Biochemist: The target is PhnF, a putative transcriptional regulator from Pseudomonadota: MMTARRSNTANSLTPEKRNGALMWQQIANTLGTEIRDRNFSATGKLPGESELAERFGVKRHTLRQAVAALQVQGLVRVEPGRGTFVQNDLLNYPLSRRTRYGDNLRAQGLQPGKQLLTAMEIPAPEHVAEQLKIQSGAAVLMIQTLDEADDQPIGLATSYYPAARFNGLLERLGDGSQISDILRHFGVADFVRAKSCITTQMPSEETARLLKQSVLRPLLCVENLDVDMNGVPVKYGETLFCGDRVQLAVTSGENS

The starting nanobody is: QVQLVESGGGLVQAGGSLRLSCAASGRTRRFVLVGWFRQAQGKEREFVATIIWTIDSPYYTNSVKGRFTISRDDATNTVYLQMNSLKPEDTAIYYCAAAEFFLVIRPGDPDSYKYWGQGTQVTVSS

Backbone model:
Amino acid sequence: MMTARRSNTANSLTPEKRNGALMWQQIANTLGTEIRDRNFSATGKLPGESELAERFGVKRHTLRQAVAALQVQGLVRVEPGRGTFVQNDLLNYPLSRRTRYGDNLRAQGLQPGKQLLTAMEIPAPEHVAEQLKIQSGAAVLMIQTLDEADDQPIGLATSYYPAARFNGLLERLGDGSQISDILRHFGVADFVRAKSCITTQMPSEETARLLKQSVLRPLLCVENLDVDMNGVPVKYGETLFCGDRVQLAVTSGENS
Amino acid sequence: QVQLVESGGGLVQAGGSLRLSCAASGRTRRFVLVGWFRQAQGKEREFVATIIWTIDSPYYTNSVKGRFTISRDDATNTVYLQMNSLKPEDTAIYYCAAAEFFLVIRPGDPDSYKYWGQGTQVTVSS
Repeated sequence: MMTARRSNTANSLTPEKRNGALMWQQIANTLGTEIRDRNFSATGKLPGESELAERFGVKRHTLRQAVAALQVQGLVRVEPGRGTFVQNDLLNYPLSRRTRYGDNLRAQGLQPGKQLLTAMEIPAPEHVAEQLKIQSGAAVLMIQTLDEADDQPIGLATSYYPAARFNGLLERLGDGSQISDILRHFGVADFVRAKSCITTQMPSEETARLLKQSVLRPLLCVENLDVDMNGVPVKYGETLFCGDRVQLAVTSGENS
Repeated sequence: QVQLVESGGGLVQAGGSLRLSCAASGRTRRFVLVGWFRQAQGKEREFVATIIWTIDSPYYTNSVKGRFTISRDDATNTVYLQMNSLKPEDTAIYYCAAAEFFLVIRPGDPDSYKYWGQGTQVTVSS
């Protein structure tokens, strides 16, 4: 025989009791699990505070503490007068021969951005020289950017260009100039991505700080080799994407 | 207001070891290179070793590869140069140097480095 519904009993859907100061933590953990399990995906929002407080058998201030904790964790966004929204939409990032980062983000209603972090000429690390098909230790131009969508970091990109071919590229970098425009100056009117390799890794403290994410959350690492229309390497790149904010997409049968 | 303070220099016999320290203070979060140069009596200042901060990669001049190791401790903003198998030709004043972002940076070029320490003498006797 089933017990009565929770409205009149202390032991129905009420979380396991502790001191009153800890009830909000158990509620936050329960809602966090339900968010990760996509239980609110149809509406994209939590039920209202009154409904949740009734569900958990708590006063509204205790529920507000739980929701505030979820907001600090980045799992929800509270919009006054509109409700509490689940924050778990992933940015779609297509991998193709001619990935158009800015246009793809704008098609998703997002404002693309890049912040130049470092630009220097260095001796090529061995793996970079192998990918670019240049002598070990030959000079490369290293450019590192923080890639953004709506001013939020989504990736840390490190790109390497053969210095012998692109001598003067670093001097031509300036506010608003696109690398593609600079490459056209060096006679590279078009280029394609010859391959992409995807792995995962955990961020260093510095990478996590730049990406504004926890060191405990993984990254998607994408290595790209770009070649000119004669198949000669132009750029080797490594991008570390926030795994919690970005999904990588490949469409079967794409040829361009 | 950036300051670099070297320590750990001294007199050592050939074959011995020293560890140099460079403590950085002030606005250090803008550094992209931190490294070491040296100047022997009557010679030009020459590159020894540096760390490329953003990829955590050390670079060395050829004459010290395998003998010297550069490392960093981010908690204390300190860069170390462990010098092993020292030779009389390693005798020099050793300078810590740091670079902030600049559009064209070359790790072995002293002109890429904005901040310099006072130097610490290393003397290797035969």

Where do they meet?

Structural biologist: Around the target's strand from Leu117 to Pro123 and the loop residue Pro125, flanked by its strand residues Met142, Gln144 and Tyr160 and its helix residues Leu170, Glu171, Glu206 and Arg209. Numbering is sequential along each chain, with no antibody scheme. These structures and effects are all predictions, and real binding may differ.

Biochemist: What happens with the nanobody swaps Tyr59Phe in CDR2 and Pro107Asp in CDR3?

Structural biologist: That variant ranks worse. Tyr59 rests against the target's Pro123 and hydrogen-bonds to its backbone, while Pro107 contacts the target's Ile122. The variant has no reliable pose, but losing a hydroxyl or placing a charge beside a hydrophobic residue could each be costly.

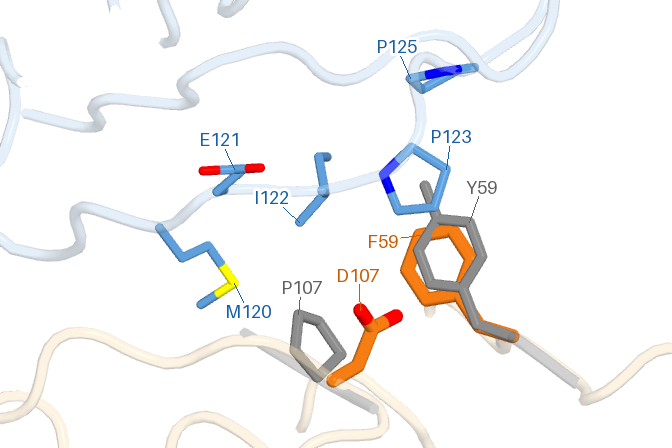
Tyr59Phe and Pro107Asp, laid onto the parent's pose near the target's Ile122 and Pro123, with old side chains gray, new ones orange and target residues blue. Here and below, any dashes link polar atoms that lie close in one sampled model; a bond that most other predictions lack is treated as absent in the text.

Biochemist: And Val104Thr, in CDR3?

Structural biologist: Predicted binding is about the same. Threonine is close to valine in shape and keeps the contact with the target's Glu171, although Ile55 loses touch with the target's Met142. The parent sequence, the best so far, stays.

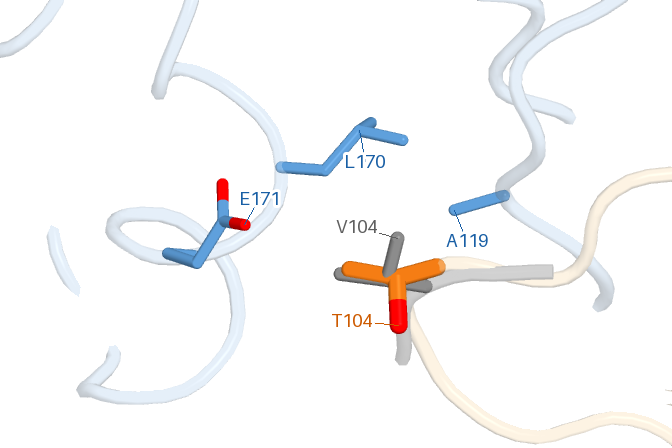
Val104Thr beside the target's Ala119, Leu170 and Glu171.

Biochemist: What about Ile105Ser, next door?

Structural biologist: It is predicted to strengthen binding, and joins the parent sequence. Ile105 lies against the target's Met120 and forms a backbone hydrogen bond with its Glu121, whereas serine only grazes that strand. The gain may come from repositioning in CDR1: Arg30 now makes a salt bridge with the target's Glu206 and a hydrogen bond to its Gln144, and Arg29 escapes the like charge of the target's Arg209.

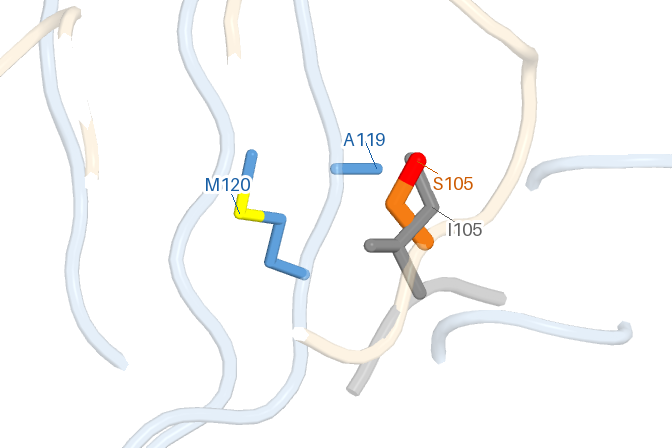
Ile105Ser near the target's Ala119 and Met120.

Biochemist: How do Arg30Gln in CDR1 and Ile52Gly and Thr54Gly in CDR2 fare together?

Structural biologist: They are predicted to bind far worse, with no dependable placement. Glutamine cannot keep Arg30's salt bridge. The glycines remove the side chains through which Ile52 meets the target's Met120 and Ile122, and Thr54 its Gln144. Any of these losses might be responsible.

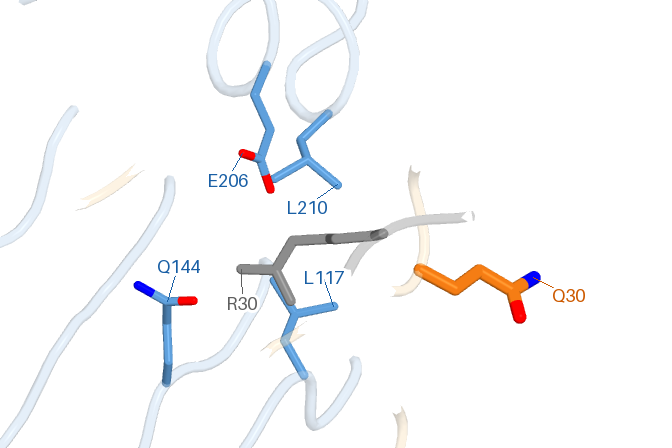
Arg30Gln, laid onto the parent's pose among the target's Leu117, Gln144, Glu206 and Leu210.

Biochemist: Take Val32Leu in CDR1, with Ser57Thr and Tyr59Glu in CDR2.

Structural biologist: That set is expected to reduce affinity sharply. In the parent, Val32 touches the target's Met120, Ser57 skims its Pro125, and Tyr59 covers its Pro123. Leucine adds bulk, and glutamate replaces a ring with a charge, but the pose is too uncertain to show which matters.

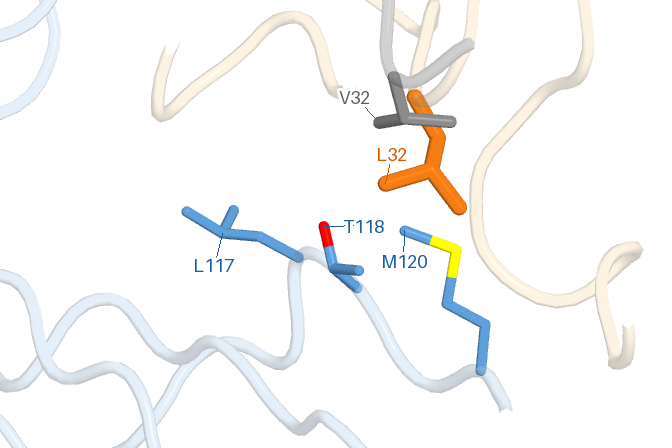
Val32Leu near the target's Leu117, Thr118 and Met120.

Biochemist: And Leu33Tyr in CDR1 with Ser105Phe?

Structural biologist: The pair ranks far worse and finds no convincing pose. Leu33 sits against the target's Met120 and Ser105 lies near the same residue, so the added rings may crowd that spot.

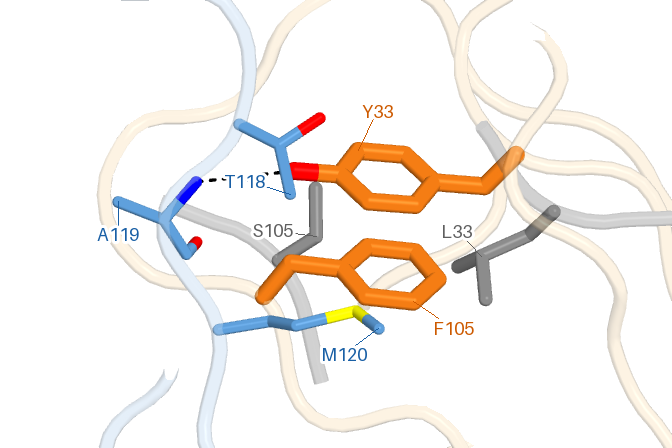
Ser105Phe and Leu33Tyr around the target's Thr118, Ala119 and Met120.

Biochemist: What do Ile55Tyr, Leu103Pro and Ser105Tyr do?

Structural biologist: They are predicted to weaken binding greatly, and the arrangement becomes unclear. Ile55 contacts the target's Tyr160 in the parent, while Leu103 and Ser105 only brush the region around its Ala119. The tyrosines may be too bulky, or proline, which lacks a backbone NH, may distort CDR3.

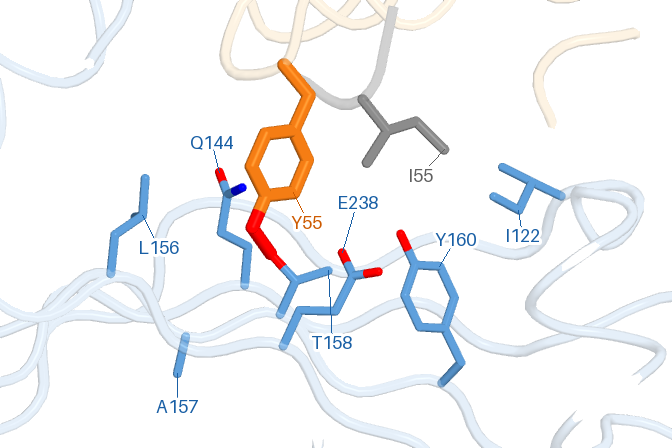
Ile55Tyr near the target's Gln144, Thr158 and Tyr160.

Biochemist: How about Val32Phe?

Structural biologist: This variant is predicted to bind far more weakly, with no trustworthy pose. As a single swap, it points directly to position 32. Valine fits against the target's Met120, and a ring probably needs more room than is available.

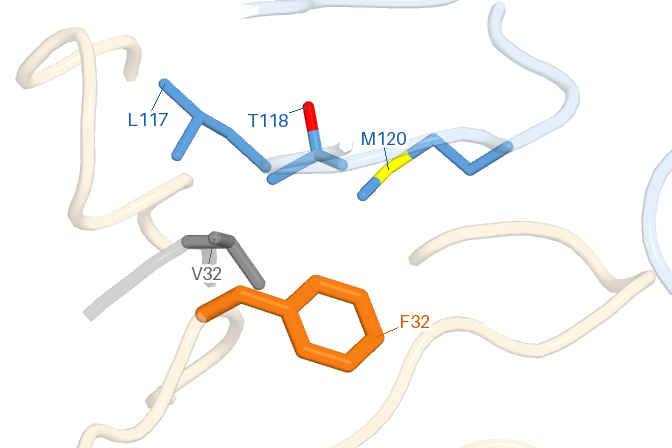
Val32Phe beside the target's Leu117, Thr118 and Met120.

Biochemist: Suppose Tyr59Leu is combined with Leu103Met and Arg106Asn in CDR3.

Structural biologist: The ranking hardly moves, so the parent sequence stays. Leu59 still covers the target's Pro123, and Met103 settles more firmly against its Leu116 and Ala119. Asn106, however, gives up arginine's salt bridge with the target's Glu121. Gains and losses may cancel.

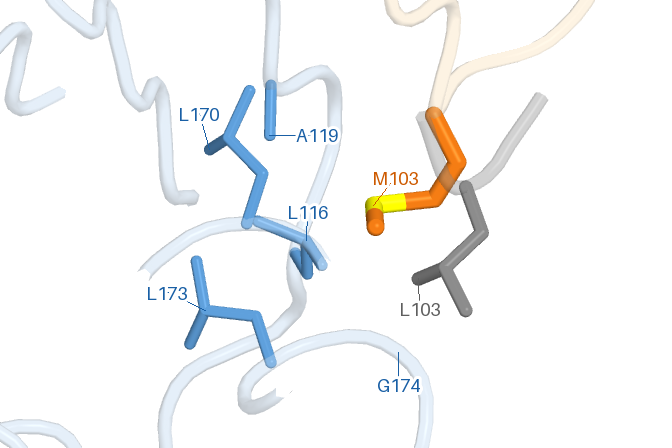
Leu103Met near the target's Leu116, Ala119 and Leu170.

Biochemist: And Val32Leu by itself?

Structural biologist: It ranks far worse, with no settled pose. Leucine is hydrophobic like valine, but longer and differently branched, so the fit beside the target's Met120 seems to depend on shape. This swap could alone account for the earlier combination that includes it.

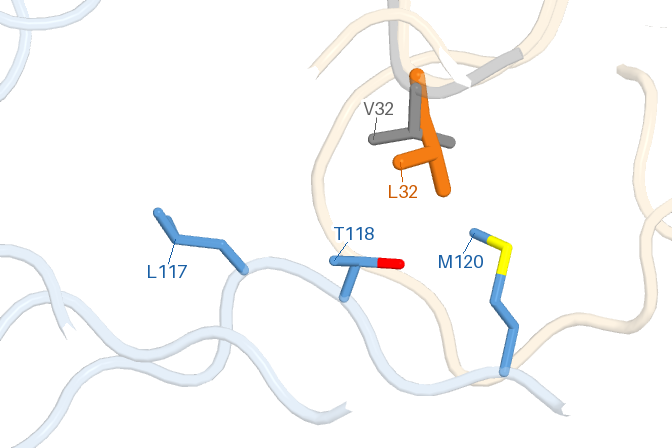
Val32Leu against the target's Leu117, Thr118 and Met120.

Biochemist: What of Ile52Trp, Ile55Trp and Tyr59Ile, all in CDR2?

Structural biologist: Affinity is expected to fall steeply. The original residues cover the target's Met120, Ile122, Tyr160 and Pro123. The tryptophans may overfill the space the isoleucines occupy, though without a credible pose that is only an inference.

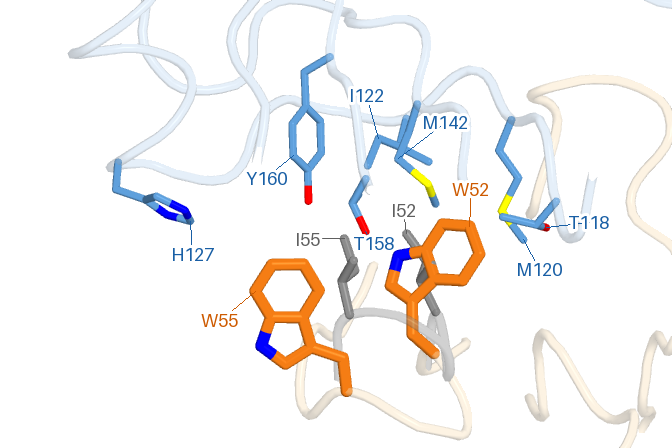
Ile55Trp and Ile52Trp, laid onto the parent's pose near the target's Met120, Ile122, Met142 and Tyr160.

Biochemist: And Val32Asn, Thr54Arg and Arg106His?

Structural biologist: That variant is predicted to bind much worse and cannot be placed reliably. It puts a polar group by the target's Met120 and a long, charged side chain by its Gln144, and removes the arginine paired with its Glu121. Position 32 is a suspect, but the swaps cannot be separated.

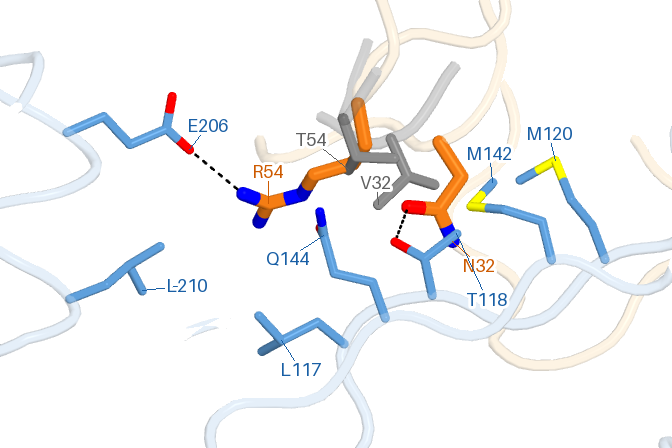
Thr54Arg and Val32Asn near the target's Met120, Met142 and Gln144.

Biochemist: What comes of Trp53Phe in CDR2 with Phe102Gly in CDR3?

Structural biologist: They are predicted to bind far more tightly, and both enter the parent sequence. Phe102 has no consistent target contact, but the backbone of Gly102 hydrogen-bonds to the target's Leu117, Thr118 and Ala119. Glycine's small size and flexibility plausibly let the loop lie along the strand. Meanwhile, Phe53 loses tryptophan's hydrogen bond to the target's Glu206, Arg30 loses its salt bridge, and Arg29 returns beside the target's Arg209. The backbone pairing may outweigh all that, though neither swap appears alone.

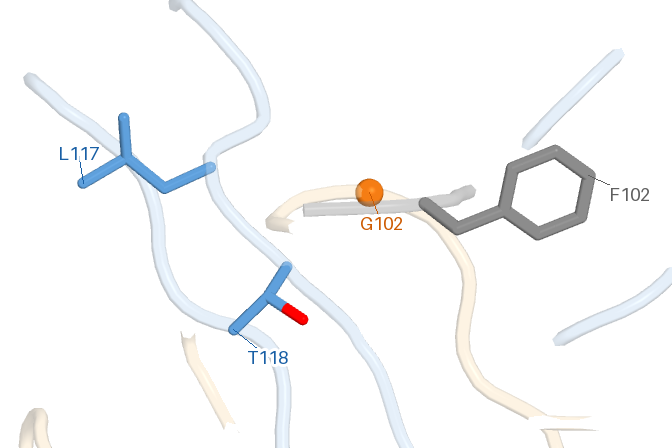
Phe102Gly beside the target's Leu117 and Thr118.

Biochemist: How does Gly102Glu do with Arg106His?

Structural biologist: That pair ranks far worse. Glu102 loses the backbone hydrogen bonds and only just reaches the target's Ala119. His106 still touches the target's Glu121, but without the salt bridge. This fits a need for glycine at 102, although both losses may contribute.

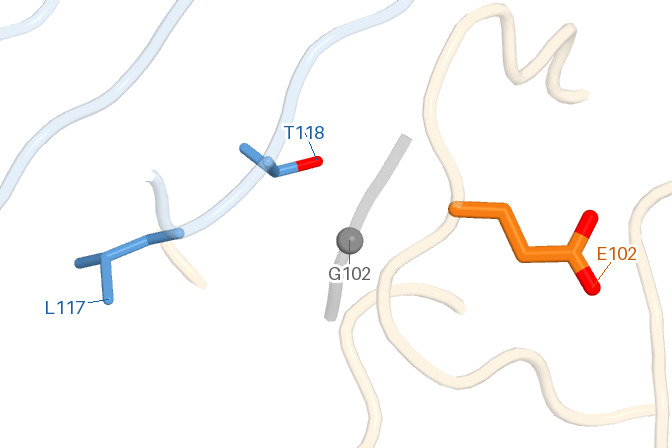
Gly102Glu next to the target's Leu117 and Thr118.

Biochemist: And Ser57Glu, Ser105Arg and Pro107Phe?

Structural biologist: Together they are expected to enhance affinity, and all are kept. Ser57 has no lasting contact, whereas Glu57 lies against the target's Pro125. Arg105 retains serine's backbone hydrogen bond to the target's Glu121, adds one to its Ala119, and forms a salt bridge with its Glu171. Phe107 extends proline's contact with the target's Ile122 onto Pro123. Any of these could contribute.

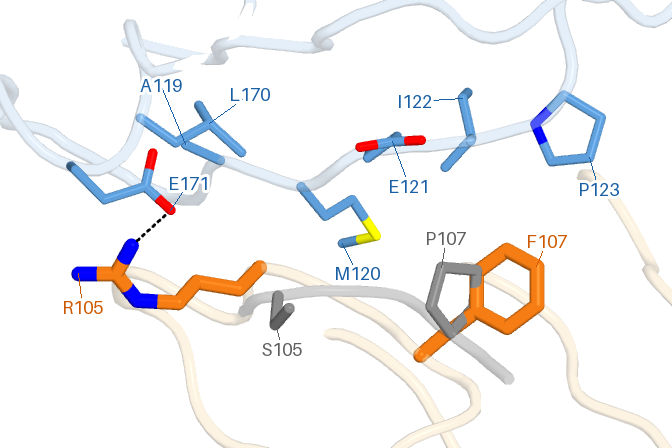
Ser105Arg and Pro107Phe near the target's Glu121, Ile122, Pro123 and Glu171.

Biochemist: Which design comes out on top?

Structural biologist: That last variant, which ranks far better than the start and has a confidently predicted interface. Its net swaps are Trp53Phe, Ser57Glu, Phe102Gly, Ile105Arg and Pro107Phe: QVQLVESGGGLVQAGGSLRLSCAASGRTRRFVLVGWFRQAQGKEREFVATIIFTIDEPYYTNSVKGRFTISRDDATNTVYLQMNSLKPEDTAIYYCAAAEFGLVRRFGDPDSYKYWGQGTQVTVSS

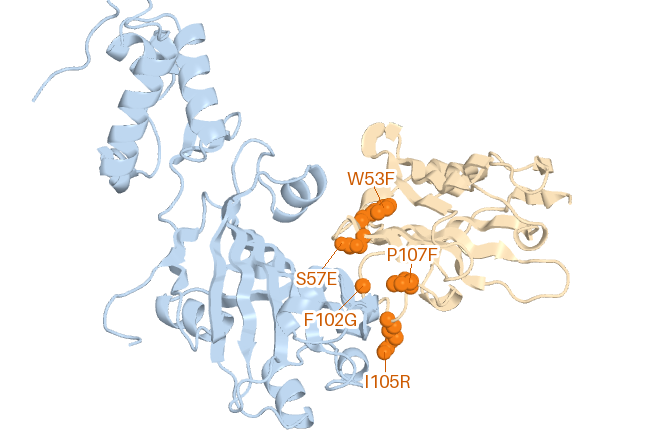
The final complex, with the target pale blue, the nanobody pale orange and side chains that differ from the start as orange spheres.

Biochemist: So what does this target want from a binder?

Structural biologist: The predictions favor a CDR3 that pairs its backbone with the target's strand from Leu117 to Glu121, through Gly102, Val104 and Arg105, with that arginine also reaching the acidic Glu171. They favor aliphatic Leu33 and Ile52 over the target's Met120, Ile55 by its Met142, and Thr54 hydrogen-bonding to its Gln144. Rings at nanobody positions 59 and 107 suit the target's Ile122 and Pro123, though leucine at 59 appears tolerable.

The clearest thing to avoid is enlarging Val32, which ends up against the target's Thr118. Less certainly, since these swaps come in combinations, the predictions disfavor a side chain at 102, histidine at 106, and rings at 33, 52, 55 or 105.